The target is the ribosome-associated translation inhibitor RaiA from the Parcubacteria group, or possibly one domain of it: MQINIKATNLDLTPAIREYIETKIGSLKRFLKRFEDKSEVEVFVEIARTTKHHRKGNVFNAEATFSIGKKIFRAEHSDWDIRVAIDRVRDKLQEEINEYKEMKIEKYRKR

The starting design is a 66-residue minibinder: EAVYFRYKGQWYALFAMFSGSVFVYNFDTGRFDPKLAEQIENSPDRRFRALLREARRRRREWRRRQ

The site lies mainly on the target's β-strands, where Phe43, Ala47, Thr64 and Ile71 offer packing surface among the charged Glu41, Glu45, Glu62, Arg73 and Glu75. The binder covers it with strands, loops and its second helix. All structures and outcomes here come from computation rather than experiment.

The variant F18R ranks worse than the starting design. The binder's loop residue Phe18 rests on target Ala47 and Thr49, and its backbone hydrogen-bonds to Glu45. With arginine, the complex cannot be modelled reliably, leaving the cause open.

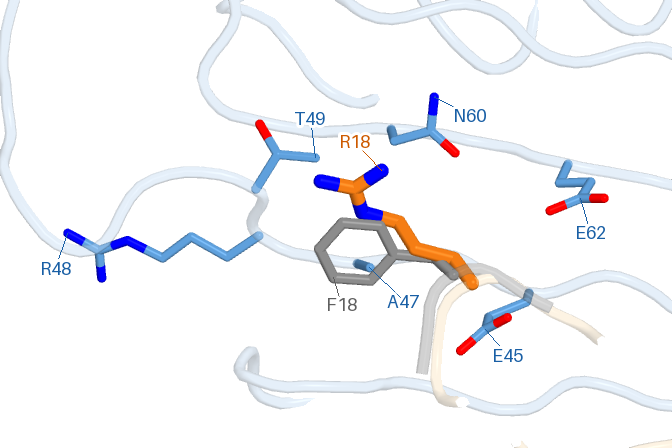
F18R near target Glu45, Ala47 and Thr49, with the old side chain gray, the new one orange and target residues blue. Each close-up shows one of several predicted models, with close polar atoms joined by dashes; a bond that most other predictions lack is treated as absent in the text.

F27L+F32G leaves the ranking about the same. Leucine preserves the loop's contact with target Lys69. Glycine, in the fourth strand, gives up ring packing on target Glu41 and Phe43 but makes a backbone hydrogen bond to Glu41, which may compensate.

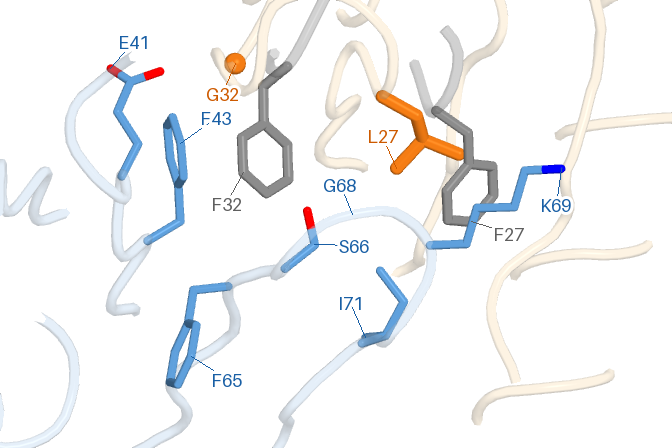
F27L+F32G beside target Glu41, Phe43 and Lys69.

S21R+R59Q underperforms in silico. Originally, binder Ser21 grazes target Lys6, while the helical Arg59 forms a salt bridge with target Glu62 close to the like-charged Arg73. The variant has no dependable pose, and the two edits cannot be judged separately.

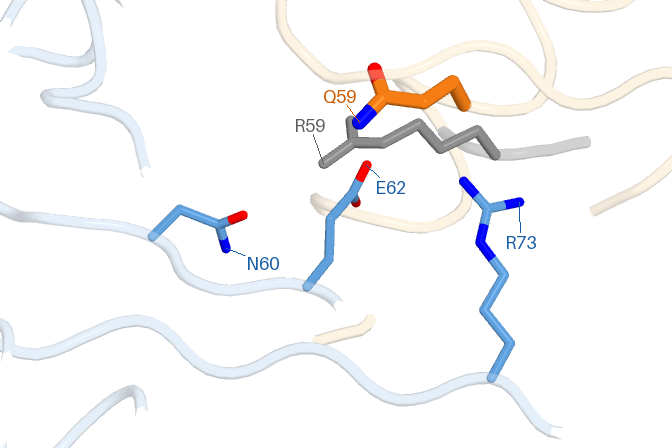
R59Q near target Asn60, Glu62 and Arg73.

With F18R+R59D, the modelled interaction is essentially unchanged. Binder Arg18 lies against target Thr49 and Asn60, while Asp59 pairs with target Arg73. Turning repulsion into attraction may offset a cost at position 18. The starting design remains the working design.

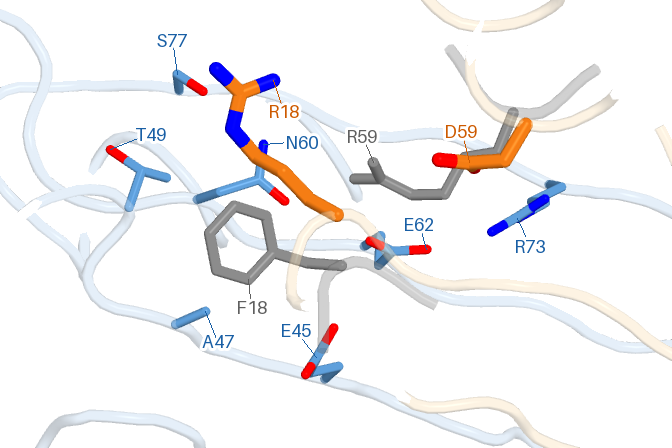
F18R+R59D among target Thr49, Asn60, Glu62 and Arg73.

Y4R ranks better and becomes the working design. In the first strand, tyrosine packs against target Ile71, whereas arginine only brushes Lys69 and Ile71. Binder Met17 gains contact with target Phe43, and binder Tyr25 loses a hydrogen bond. These contacts do not clearly explain the gain.

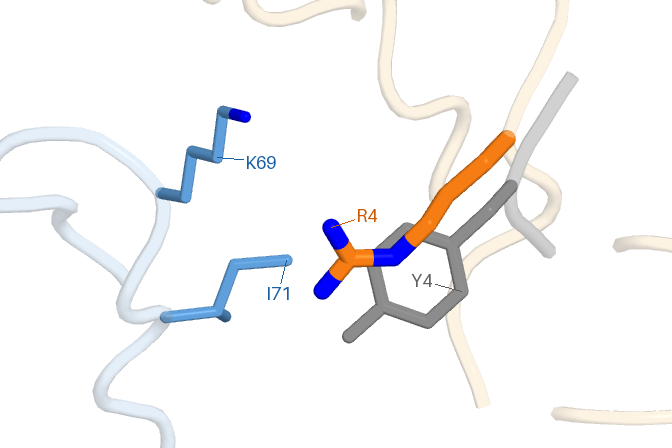
Y4R beside target Lys69 and Ile71.

On this background, F18R is predicted to bind more weakly. Arginine reaches target Thr49 and Asn60 but forfeits the Ala47 packing and the backbone bond to Glu45. With no salt bridge, its charge apparently offers little in return.

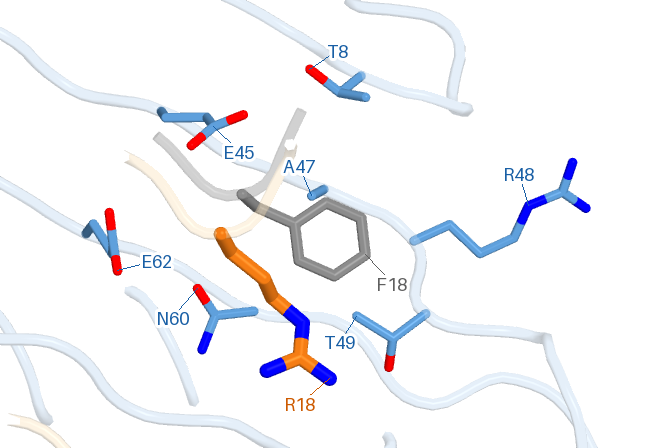
F18R near target Glu45, Ala47, Thr49 and Asn60.

F18R+W62R also ranks worse. Binder Arg18 again leaves target Ala47. In the binder's helix, Trp62 spreads across target Arg73, Ala74 and Glu75, and its replacement loses that packing while placing positive charge near Arg73. Either edit could contribute.

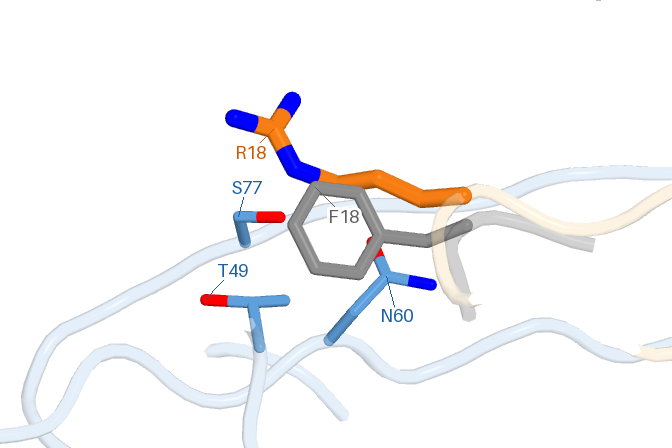
F18R near target Thr49, Asn60 and Ser77, with the old binder overlaid on the new pose.

R31K makes no appreciable difference to the ranking. The fourth strand's arginine forms a salt bridge with target Glu41, whereas lysine only skims Gln2, Glu39 and Glu41. The bridge seems dispensable, at least with the charge retained.

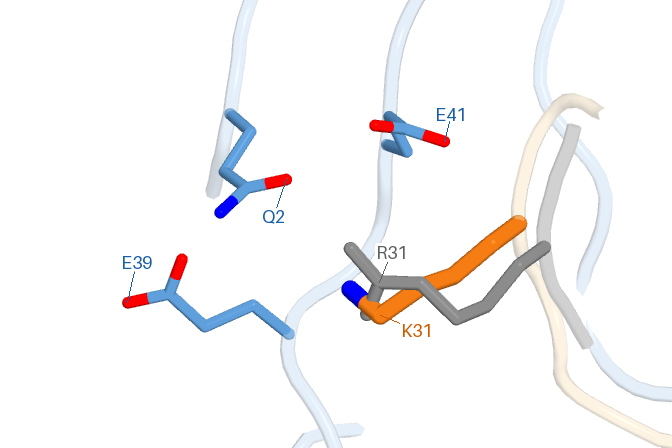
R31K near target Gln2, Glu39 and Glu41.

E1Q+F27L performs on a par with the working design. Binder residue 1 hardly reaches target Arg73 in either form. Leu27 exchanges packing on target Lys69 and Ile71 for light contact with Gly68 and Lys69, suggesting that this ring is not essential.

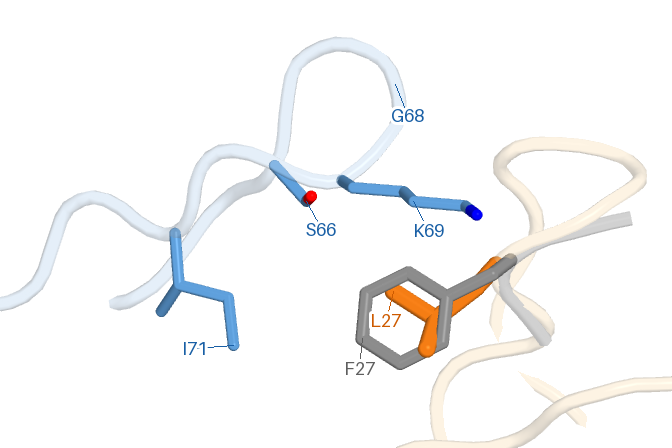
F27L beside target Gly68, Lys69 and Ile71.

With S19L, the modelled interaction gets weaker. Serine fits against target Thr8, but leucine makes only glancing contacts. Binder Phe18 loses its backbone bond to target Glu45, and Met17 shifts off Lys6 and Phe43, so the extra bulk may displace the loop.

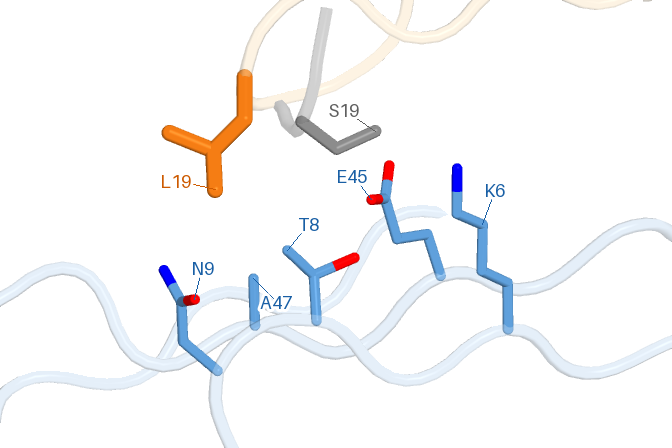
S19L near target Thr8, Asn9 and Ala47.

Y25R underperforms in silico. Arginine keeps the third strand's packing on target Ser66 and adds a hydrogen bond to it. However, binder Phe15 leaves target Arg73 and Met17 leaves Lys6 and Phe43, changes that may outweigh the new bond.

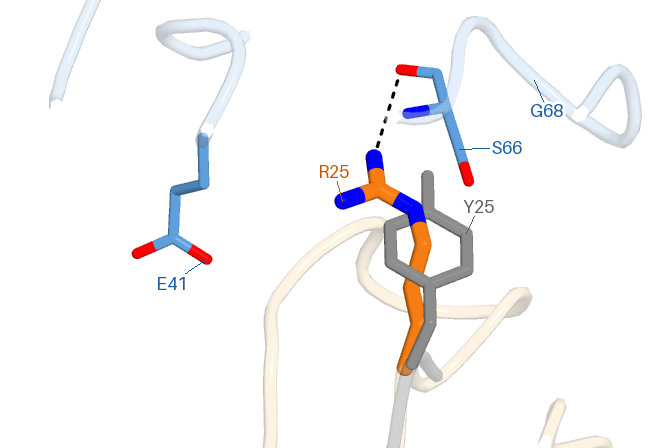
Y25R near target Glu41, Ser66 and Gly68.

F18Y ranks about level. Tyrosine reproduces the packing on target Ala47 and Thr49 and the backbone bond to Glu45, so its hydroxyl appears tolerated but unused. The working design still carries only Y4R.

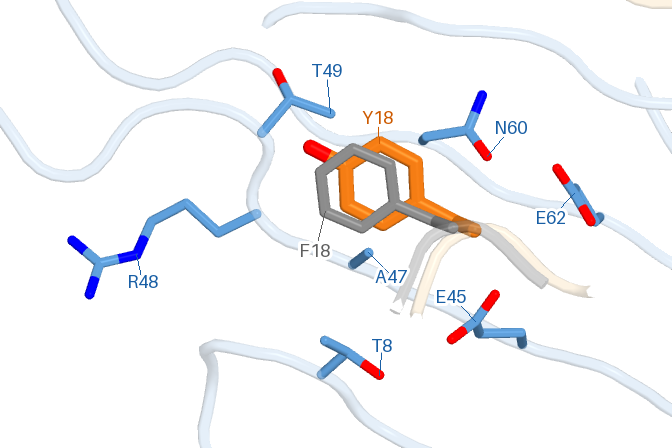
F18Y beside target Glu45, Ala47 and Thr49.

F23A is predicted to bind more tightly and is carried forward. The third strand's phenylalanine contacts target Phe43 and Thr64, and alanine keeps only Phe43. Binder Met17 and Phe18 gain contacts with target Glu62, and Phe18 also reaches Asn60. Removing the ring may let the surfaces settle together, although similar shifts accompany Y25R.

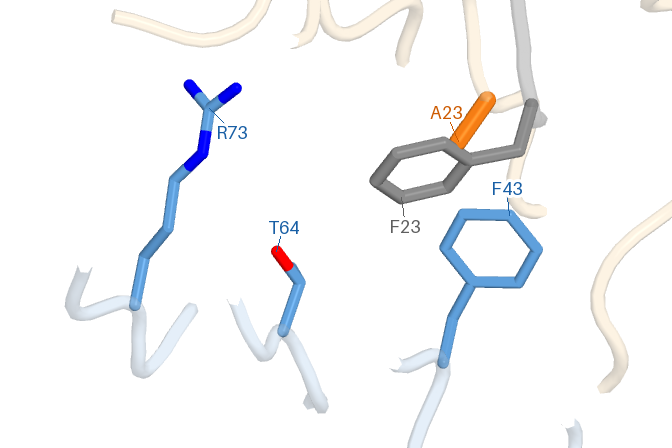
F23A near target Phe43, Thr64 and Arg73.

E1Q+F15L outperforms the working design in silico and replaces it. Binder Gln1 hydrogen-bonds to the backbone of target Ile71. In the second strand, Leu15 retains contact with target Arg73 but not Thr64 or Ile71. The new bond or reduced crowding could be responsible, since neither edit is tested alone.

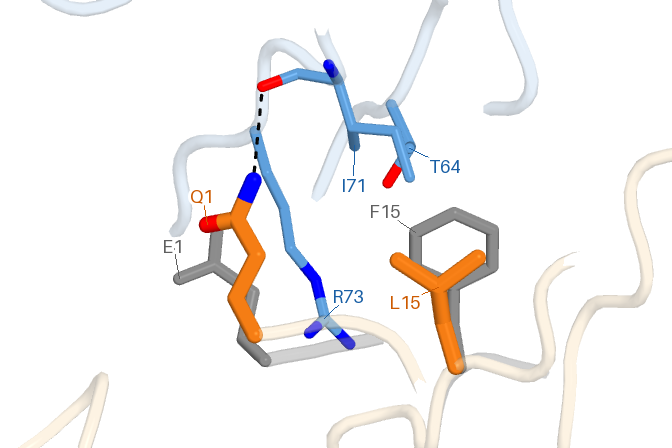
E1Q+F15L beside target Thr64, Ile71 and Arg73.

F32Y ranks worse. Binder Phe32 now packs against target Glu41, Phe43 and Thr64, with a backbone bond to Glu41. Tyrosine keeps all but the Thr64 contact, which binder Tyr25 takes up. The hydroxyl may fit poorly between the two surfaces.

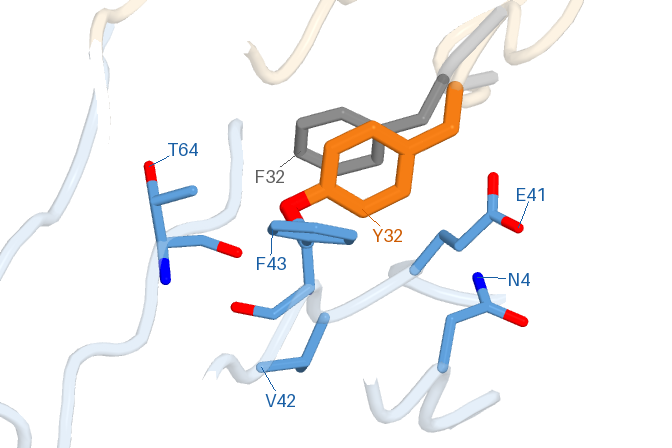
F32Y among target Glu41, Phe43 and Thr64.

The modelled interaction gets weaker with Q1F. Phenylalanine lies on target Ile71 and Arg73, but its side chain cannot hydrogen-bond, and the bond to the Ile71 backbone disappears. A polar contact seems more useful at this terminus than extra packing.

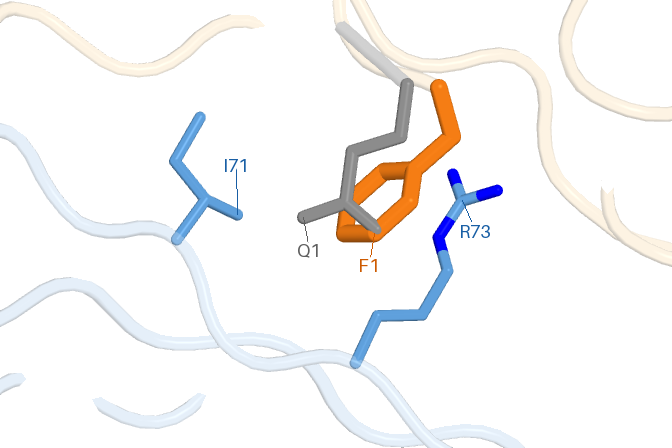
Q1F beside target Ile71 and Arg73.

F18Y again leaves the ranking steady and is not kept. Both rings contact target Ala47, Thr49 and Asn60. Binder Tyr18 and Ser19 add backbone bonds to target Glu45, without evident benefit.

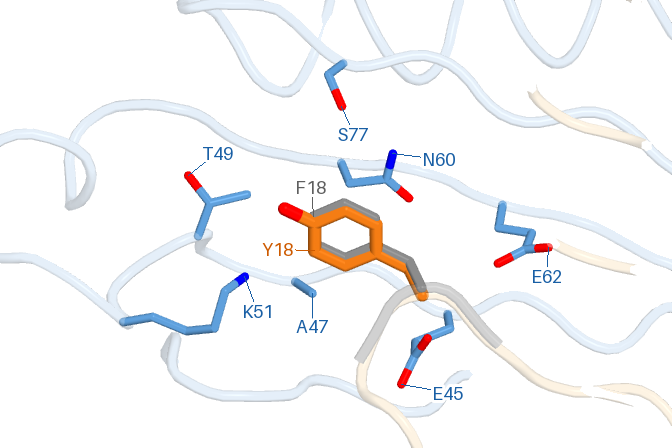
F18Y near target Glu45, Ala47, Thr49 and Asn60.

F32K is predicted to bind far more weakly. Lysine retains only target Phe43, losing Thr64 and both the packing and backbone bond at Glu41. Binder Met17, Ser21 and Ala23 also lose contacts. Because glycine was tolerated earlier alongside F27L, the charge or the lost backbone bond may matter more than the missing ring.

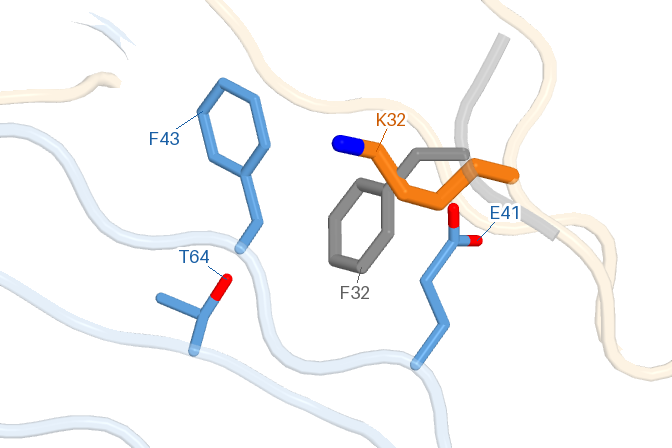
F32K among target Glu41, Phe43 and Thr64.

F18R+R59S ranks better and is adopted. Binder Arg18 leaves target Ala47 but now forms a salt bridge with Glu75. Ser59 removes a positive charge beside target Arg73, and binder Arg63 takes over the bridge to Glu62, though it too approaches Arg73. Removing Arg59 may help accommodate Arg18, consistent with F18R+R59D, but the background has also changed and R59S is never tested alone.

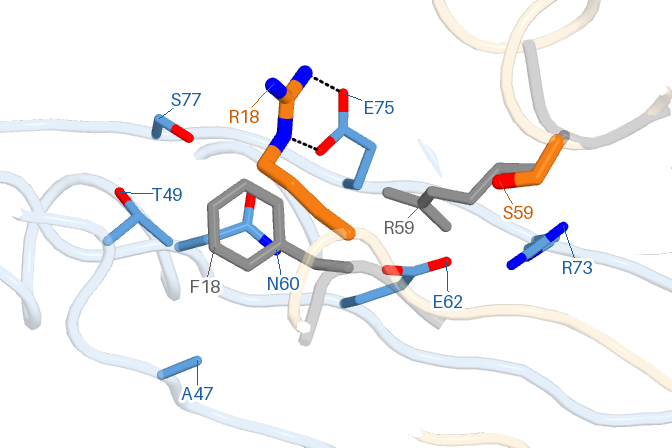
F18R+R59S among target Asn60, Glu62, Arg73 and Glu75.

The best design overall combines E1Q+Y4R+F15L+F18R+F23A+R59S, ranks far better than the start and has a confidently predicted interface: QAVRFRYKGQWYALLAMRSGSVAVYNFDTGRFDPKLAEQIENSPDRRFRALLREARRRSREWRRRQ

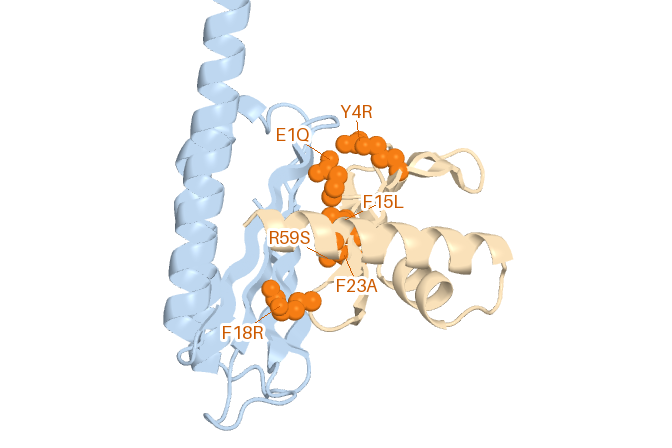
The final complex, with the target pale blue, the binder pale orange and side chains that differ from the start shown as orange spheres.

For this target, the predictions favor a packed center bordered by matched charges. Binder Leu15, Met17, Ala23 and Phe32 cover target Phe43, Glu45, Glu62, Thr64 and Arg73, with backbone bonds from Ala16 to Arg73 and from Phe32 to Glu41. Tyr25 rests on target Ser66, Trp62 covers target Arg73 to Glu75, and Arg63 pairs with target Glu62 and Glu75.

Small side chains are favored at binder positions 19 and 23, phenylalanine at 32, and arginine at 4, which in the final model bonds to the backbone of target Lys69. Glutamine at 1 and leucine at 15 are favored as a pair. Position 18 suits an aromatic ring, or arginine when position 59 is short and no longer positive. Positions 27 and 31 tolerate conservative edits. The predictions disfavor lysine at 32 most strongly, and also tyrosine there, leucine at 19, arginine at 25, phenylalanine at 1, and Arg18 alongside Arg59.